# Editing a helical minibinder against sigma-24, round by round

The starting design was a 67-residue minibinder with three helices, set against a largely helical face of the bacterial RNA polymerase subunit sigma-24.

Target sequence: MDERDSDLYLTDKSINGDEAAFEALILKYQDKVFNICRYMLGNRDAEDAAQDTFIKAYRNLGSFTPSPGFSAWIARIAVNTCIDYRRRPFHLSLSAATPEGEEYTREHASKTPGPESSLESKRAGLAVSEAIGKLPEKLRAVVVLNEIEGFSYEEVSAALDIPVGTVKSRLSRAREELRKLLALAREQI

Starting design: QKLTKEKAEKIIERYFEDYDASDEQKEEIYKFADEFLKNFEDGDDDALQYFKLFIIFLLILLFPDDQ

Predicted structure:
């Protein structure tokens, strides 16, 4: 049974009041939804936005259709939730997480040398993550869904309600912008 | 959730659907991926995400613009 058949079963049970079925959907999609929110908003608001995403998904299950599938459907809710978070006034954040207690340990805090290539790979990954955070919102959304979370062009098109051609052009533009940002990061090393 | 060689190869193959890579470029990406797998500690929960970001980094830097 493929993943889409499992999602349809769980969604149907959830619509009919089966709370355990919806909890299974949360467990299945929580990491994907959190990653969308993390790359769209940054770490501070990601947990709250992910929770709001699932609350909205639960409340709107009756409007779910099997096409484009649950994965794309919940991704749309996640992206829209993140856009709403960026428009929120400063005082409306209800996040309990405070950034001062968990932010920015020293990136090169190792006193004993670790594997050199492992550290280099982590720095490369952090540079990409940082560059994604600098993208304009519309370019960031297509990168997050397609490059990070693995959605097809058709799934991204459905999630963002844009033509596939627009998905392709935004990805091309985002890759060009990322190349510029990453070239600058390399020169600073 | 655990990064395995099989998962890493599937991730790379998916990226090659979107990037026109020569056989030489593909071999180079697989070589860097293999080195990543050898040097990454077992049980690192972030390994999968760092791998995806690392492969994106390589693809962005190794593939020229259309010009």
């Amino acid at each position: 049974m493929d993943e889409r058949d499992s999602d349809l079963y769980l969604t149907d049970k959830s619509i009919n009041g089966d709370e355990a079925a919806f909890e299974a959907l949360i467990l299945k999609y929580q990491d994907k939804v959190f990653n969308i929110c993390r790359y769209m908003l940054g770490n501070r608001d990601a947990e709250d936005a992910a929770q709001d995403t699932f609350i909205k998904a639960y409340r709107n299950l009756g409007s779910f259709t099997p096409s484009p599938g649950f994965s794309a459907w919940i991704a749309r809710i996640a992206v829209n939730t993140c856009i709403d978070y960026r428009r929120r006034p400063f005082h409306l954040s209800l996040s309990a997480a405070t950034p001062e207690g968990e932010e920015y340990t020293r990136e090169h805090a190792s006193k004993t040398p670790g594997p050199e290539s492992s550290l280099e790979s982590k720095r490369a990954g952090l540079a990409v993550s940082e560059a994604i955070g600098k993208l304009p919102e519309k370019l960031r959304a297509v990168v997050v869904l397609n490059e990070i979370e693995g959605f097809s062009y058709e799934e991204v098109s459905a999630a963002l309600d844009i033509p596939v051609g627009t998905v392709k052009s935004r990805l091309s533009r985002a890759r060009e912008e990322l190349r510029k940002l990453l070239a600058l990061a390399r020169e600073q090393i | 959730q655990k990064l395995t060689k099989e998962k890493a190869e599937k991730i790379i193959e998916r990226y090659f659907e979107d990037y026109d890579a020569s056989d030489e470029q593909k071999e180079e990406i697989y070589k860097f991926a293999d080195e990543f797998l050898k040097n990454f500690e077992d049980g690192d929960d972030d390994a999968l995400q760092y791998f995806k970001l690392f492969i994106i980094f390589l693809l962005i830097l190794l593939f020229p613009d259309d010009q």

The binder's third helix laid Leu53, Phe57 and Ile60 along a surface that included target Tyr39, Val128 and Leu182. Its first helix made hydrogen bonds around target Glu147 and Arg175, while its second rested near target Ser121.

All structures and effects on binding described here came from a prediction model, with nothing measured in a laboratory. Each round edited the running best and was compared with it.

## Round 1: aspartate 18 to asparagine, glutamine 49 to asparagine

Binder Asp18 lay against target Tyr153, and binder Gln49 hydrogen-bonded to target Tyr39. The doubly edited variant showed better predicted binding and became the running best.

Asn18 stayed against target Tyr153 and added a hydrogen bond to target Asn146, while the shorter Asn49 switched to target Asn35. Removing a negative charge near target Glu147 may have helped, but neither edit was tested alone.

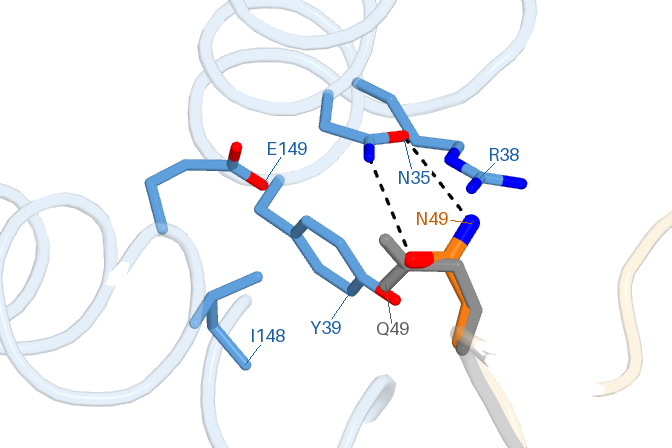
Glutamine 49 to asparagine near target Asn35, Arg38 and Tyr39, with the old side chain in gray, the new one in orange and target residues in blue. These views use one predicted model apiece and draw its polar contacts as dashes; the discussion ignores those that don't recur across predictions.

## Round 2: isoleucine 60 to leucine

In the running best, binder Ile60 sat against target Leu178, Arg179 and Leu182. The binder bearing leucine was predicted to engage the target more tightly, and the edit was kept.

Leu60 held those contacts, also reached target Arg175 and made a backbone hydrogen bond to target Arg179. Leucine branches farther from the backbone than isoleucine and suits helices well, which probably improved its fit among the target's leucines and arginine stems.

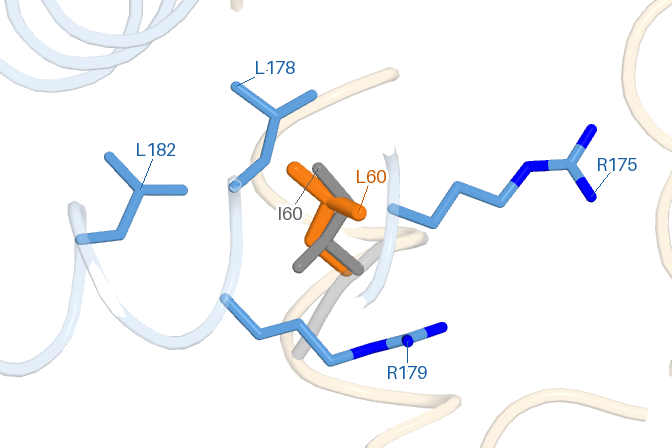
Isoleucine 60 to leucine beside target Arg175, Leu178, Arg179 and Leu182.

## Round 3: leucine 53 to glutamine, aspartate 65 to tyrosine

Binder Leu53 nestled against target Tyr39, Gly125, Val128 and Ser129, while binder Asp65 only grazed target Arg179. Together these edits hindered binding in the model and were dropped.

Gln53 hydrogen-bonded to target Tyr39 but lost target Ser129, and Tyr65 leaned on target Arg175 and Arg179. Burying an amide on a mostly nonpolar patch may have cost more than the new contacts repaid, though the tyrosine could also have been responsible.

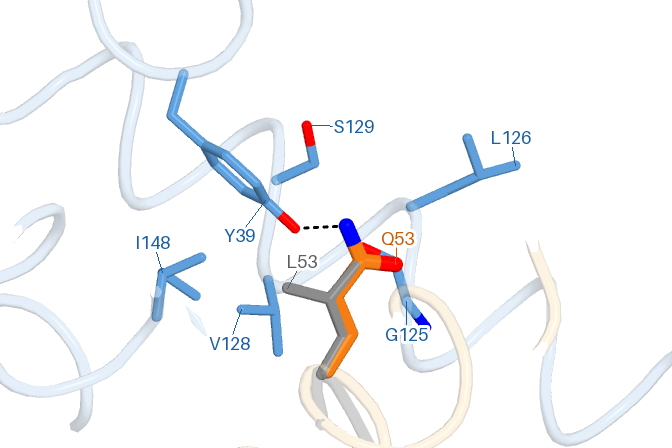
Leucine 53 to glutamine near target Tyr39, Gly125, Val128 and Ser129.

## Round 4: aspartate 46 to glutamate, phenylalanine 54 to tyrosine, leucine 61 to methionine

Binder Asp46 formed a salt bridge with target Arg38, Phe54 rested on target Ser121, and Leu61 just brushed target Arg186. With these edits in the binder, predicted affinity rose, and all three were carried forward.

Glu46 kept the salt bridge, Tyr54 extended to target Ala124, and Met61 settled on target Leu182 and Arg186. The longer side chains plausibly covered more of the target, although no single one could be credited.

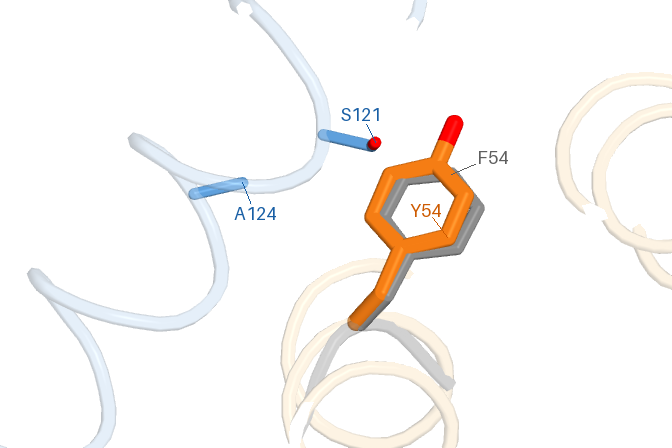
Phenylalanine 54 to tyrosine beside target Ser121 and Ala124.

## Round 5: leucine 59 to proline

Binder Leu59, in the third helix, made only glancing contact with target Arg179. For the binder carrying proline, the modelled association was strongly disfavored, and the edit was discarded.

The model could no longer place the binder with confidence. Proline lacks the backbone amide hydrogen that a helix relies on, so it probably distorted the helix presenting the neighboring Phe57 and Leu60.

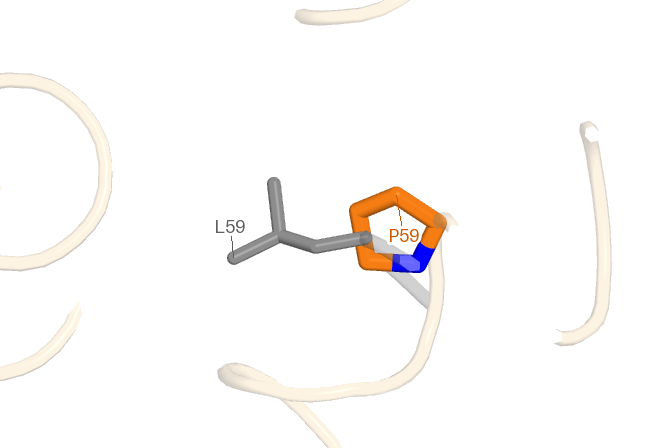
Leucine 59 to proline, with no target residue near enough to be drawn.

## Round 6: tyrosine 19 to methionine, leucine 53 to asparagine, tyrosine 54 to aspartate

Binder Tyr19 lay against target Glu147 and Arg175 and hydrogen-bonded to both. Binder Leu53 and Tyr54 covered the patch around target Gly125 and Ala124. Predicted binding deteriorated sharply, and the running best stood.

No reliable bound arrangement emerged. Methionine could not reproduce the tyrosine's hydroxyl bonds, and two large side chains had become small and polar. Any of these losses might have been decisive.

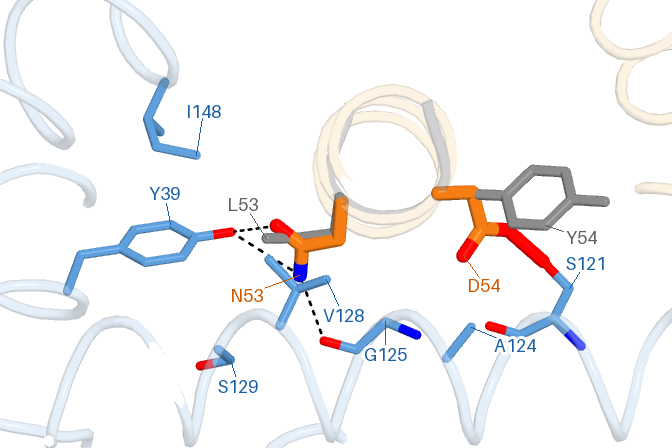
Leucine 53 to asparagine and tyrosine 54 to aspartate, with target Tyr39, Ser121, Ala124, Gly125 and Val128.

## Round 7: asparagine 39 to glycine, phenylalanine 57 to tyrosine

Binder Asn39 touched target Pro115 and Ser118 and hydrogen-bonded to target Ser117. Binder Phe57 lay across target Ala124, Val128 and Leu182. The variant showed essentially unchanged predicted binding and was not adopted.

Gly39 gave up most of its contact, while Tyr57 kept the phenylalanine's partners. Unless the edits offset each other, the asparagine contributed little and the added hydroxyl was tolerated.

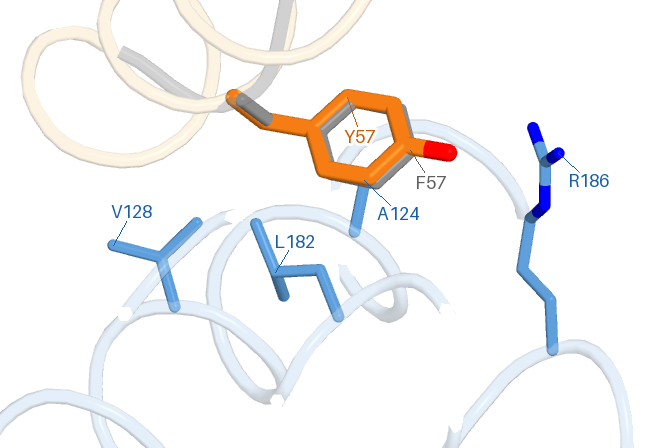
Phenylalanine 57 to tyrosine among target Ala124, Val128, Leu182 and Arg186.

## Round 8: glutamate 41 to asparagine, tyrosine 50 to leucine

Binder Glu41, in a loop, had no lasting contact with the target, and binder Tyr50 leaned on target Lys122. The edited binder was predicted to engage the target about as tightly as the running best, which stayed in place.

Asn41 remained clear of the target. Leu50 touched target Lys122 and Gly125, while binder Met61 lost target Arg186. A ring seemed unnecessary at position 50.

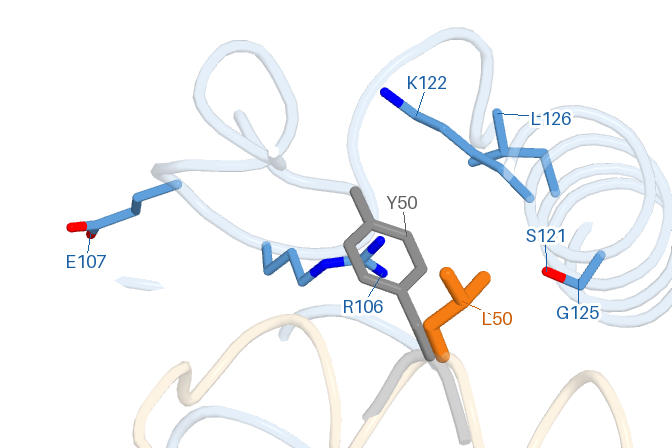
Tyrosine 50 to leucine near target Ser121, Lys122, Gly125 and Leu126.

## Round 9: lysine 7 to threonine, isoleucine 12 to leucine

Binder Lys7 and Ile12 both lay in the first helix, without steady target contact. For this binder, the pair helped predicted binding, and the variant became the running best.

Neither new residue reached the target. Binder Met61 gained target Ala183, while other contacts lapsed, including the hydrogen bond from binder Asn18 to target Asn146. These shifts did not explain the gain, which may have come from the binder's own packing.

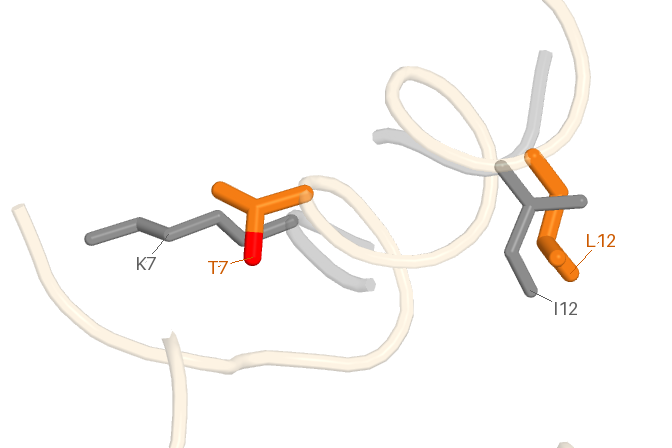
Lysine 7 to threonine and isoleucine 12 to leucine, with no target residue within drawing range.

## Round 10: phenylalanine 36 to glutamate, leucine 60 to valine

Binder Phe36 rested on target Ser121, and binder Leu60 spanned target Arg175, Leu178, Arg179 and Leu182. When these edits went in, computed affinity fell steeply, and both were rejected.

Glu36 hydrogen-bonded to target Ser121, but Val60 retained only target Leu178 and Arg179. Valine is shorter than leucine and, like the earlier isoleucine, branches close to the backbone, so it probably filled the site poorly. Replacing a ring with a charge at position 36 may also have hurt.

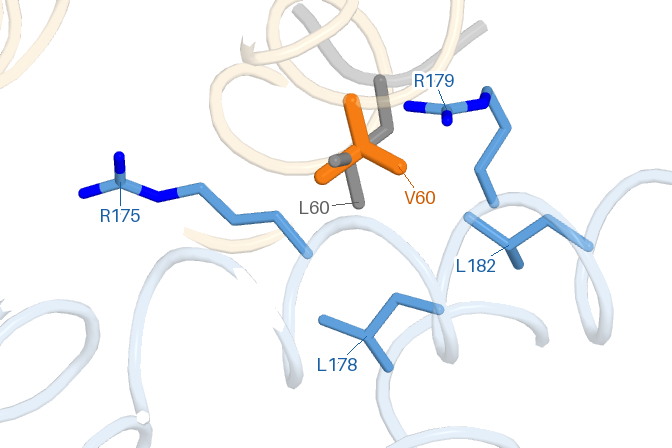
Leucine 60 to valine beside target Arg175, Leu178, Arg179 and Leu182.

## Round 11: phenylalanine 57 to valine

Binder Phe57 bridged target Ala124 and Val128 on one helix and target Leu182 on another. For the binder carrying valine, the predicted association was disfavored relative to the running best, so phenylalanine stayed.

Val57 fell short of target Leu182, and binder Arg14 lost its hydrogen bonds to the backbone of target Gly150 and Phe151. Since tyrosine had kept the bridge, the site appeared to need the reach of a ring.

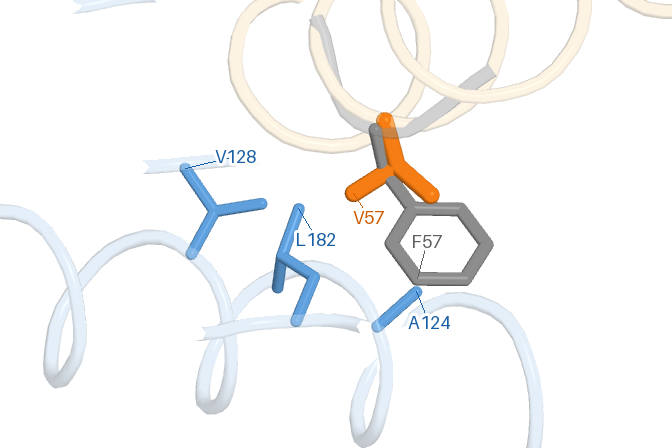
Phenylalanine 57 to valine with target Ala124, Val128 and Leu182.

## Round 12: tyrosine 15 to tryptophan, leucine 53 to isoleucine

Binder Tyr15 lay on target Glu147 and hydrogen-bonded to its backbone, while binder Leu53 met target Tyr39, Gly125 and Val128. Modelled binding deteriorated greatly, and neither edit was kept.

Both new residues preserved those contacts, and Ile53 added target Ile148. However, binder Arg14, Asn18 and Tyr19 each lost an interaction. The bulkier tryptophan may have nudged the first helix, or isoleucine's branching may have fitted badly, but the contacts did not account for so large a drop.

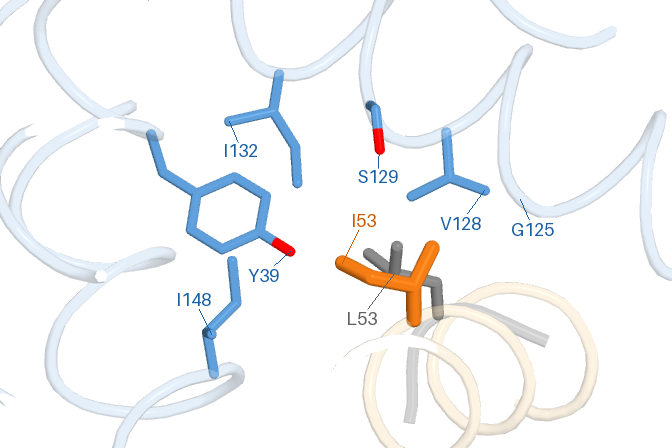
Leucine 53 to isoleucine near target Tyr39, Gly125, Val128 and Ile148.

## Round 13: alanine 21 to leucine, aspartate 23 to glutamate, lysine 31 to glutamate

Binder Ala21, in a loop, and Asp23 and Lys31, in the second helix, had no persistent target contacts. The variant showed about the same predicted binding and was set aside.

The replacements also stayed off the target. Binder Asn18 gained contact with target Tyr153 as binder Arg14 lost backbone hydrogen bonds, shifts that may have roughly balanced.

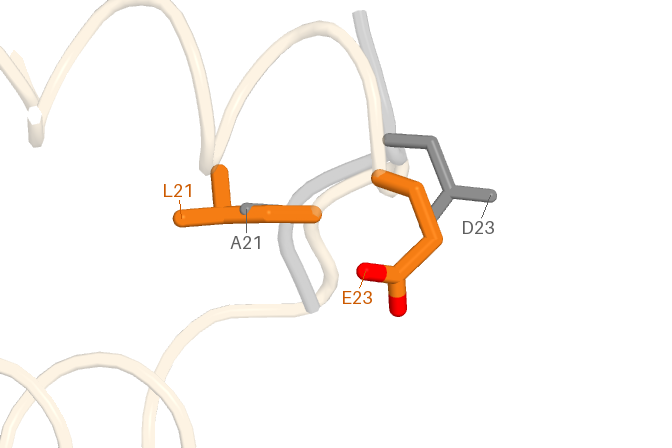
Alanine 21 to leucine and aspartate 23 to glutamate, with no target residue close enough to show.

## Round 14: lysine 31 to glutamate, phenylalanine 57 to tyrosine

Binder Lys31 was clear of the interface, while binder Phe57 covered target Ala124, Val128 and Leu182. The binder bearing both edits was expected to engage the target about as tightly as the running best, and did not replace it.

Glu31 found no partner, and Tyr57 again matched the phenylalanine's contacts. This supported the inference that either ring suited position 57.

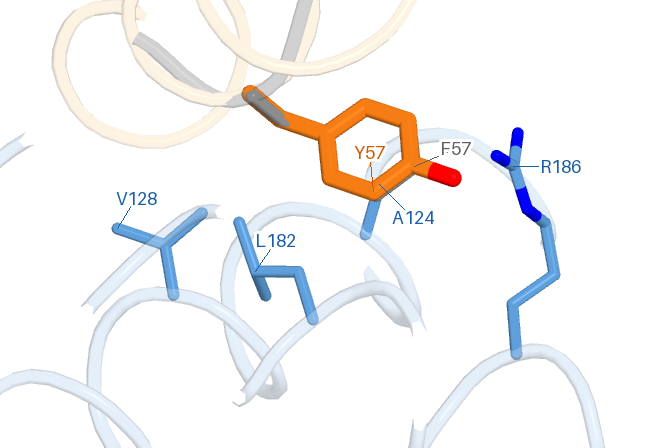
Phenylalanine 57 to tyrosine beside target Ala124, Val128, Leu182 and Arg186.

## Round 15: alanine 21 to leucine

Binder Ala21 had no steady partner on the target. On its own, the edit was roughly binding-neutral in the model and was not retained.

Leu21 made no lasting contact either, although binder Asn18 picked up target Tyr153 and binder Ile56 picked up target Glu147. The extra nonpolar bulk presumably had no target surface to cover.

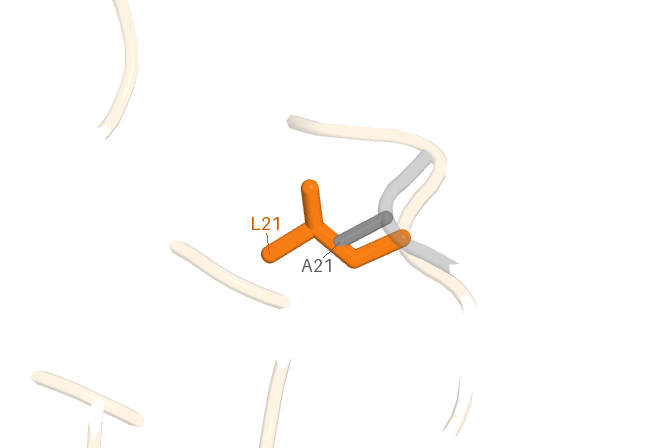
Alanine 21 to leucine, with no target residue nearby to draw.

## Round 16: isoleucine 29 to valine

Binder Ile29 sat in the second helix, out of regular contact with the target. With valine in its place, predicted affinity held, and the running best was unchanged.

Val29 also stayed away from the target, while binder Leu53 gained target Ser129. The binder apparently absorbed the loss of a methyl group here.

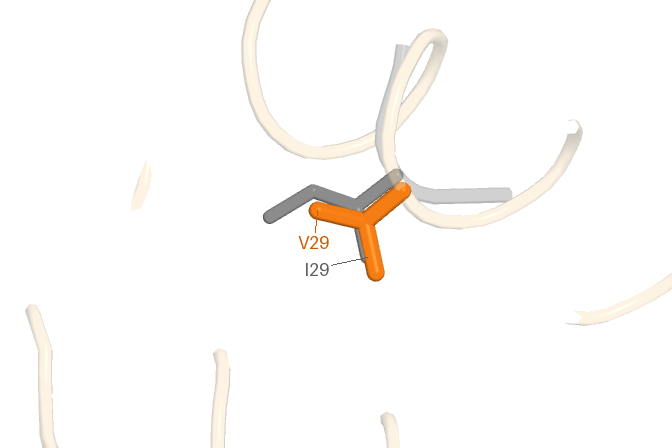
Isoleucine 29 to valine, with no target residue in drawing range.

## Round 17: tyrosine 19 to glutamine, tyrosine 54 to phenylalanine, phenylalanine 57 to valine

Binder Tyr19 hydrogen-bonded to target Glu147 and Arg175, Tyr54 lay on target Ser121 and Ala124, and Phe57 stretched across to target Leu182. The modelled association of this variant was heavily disfavored, and it was discarded.

Its position on the target became too uncertain to assign contacts. Valine 57 alone had done less damage, and phenylalanine 54 had been accommodated in the starting design. That cast suspicion on the loss of Tyr19, though the combination itself may have mattered.

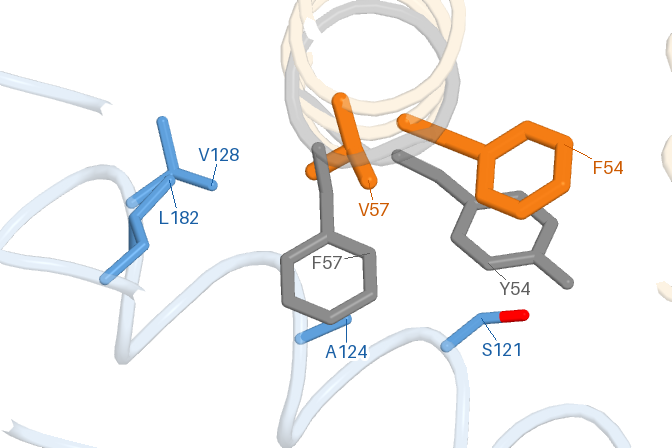
Phenylalanine 57 to valine and tyrosine 54 to phenylalanine, with target Ser121, Ala124, Val128 and Leu182.

## The resulting design

The overall best came from round 9 and carried the edits of rounds 1, 2, 4 and 9. It was predicted to bind far better than the starting design, with a confidently modelled interface.

Final design: QKLTKETAEKILERYFENYDASDEQKEEIYKFADEFLKNFEDGDDEALNYFKLYIIFLLLMLFPDDQ

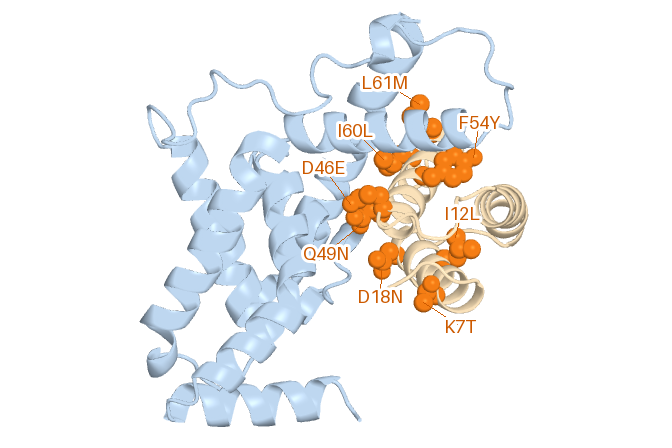
The whole final complex, with the target in pale blue, the binder in pale orange and side chains that differ from the start as orange spheres.

## What this target wants from a binder

The predictions favored an unbroken third helix with well-fitted nonpolar side chains. The clearest preferences were leucine at binder position 60, against target Leu178 and Leu182, and phenylalanine or tyrosine at 57, linking target Val128 to Leu182. Leucine at 53 also looked preferable, though it was only ever replaced alongside other edits. Tyr54 and Met61 widened the covered surface as part of a favorable group.

Around this core, the favored design used binder Arg14, Tyr15 and Lys52 to hydrogen-bond to the target backbone from Asn146 to Phe151, and binder Tyr19 to link target Glu147 and Arg175. Acidic binder residues at 44 and 46 paired with target Lys122 and Arg38. Most of these polar contacts were never tested separately.

The predictions argued against proline within the third helix and valine at 57. Less directly, they argued against valine at 60, polar side chains at 53, aspartate at 54, and replacing Tyr15, Tyr19 or Phe36. Edits away from the interface were mostly neutral, apart from the favorable pair at 7 and 12, and a new hydrogen bond was no guarantee of better predicted binding.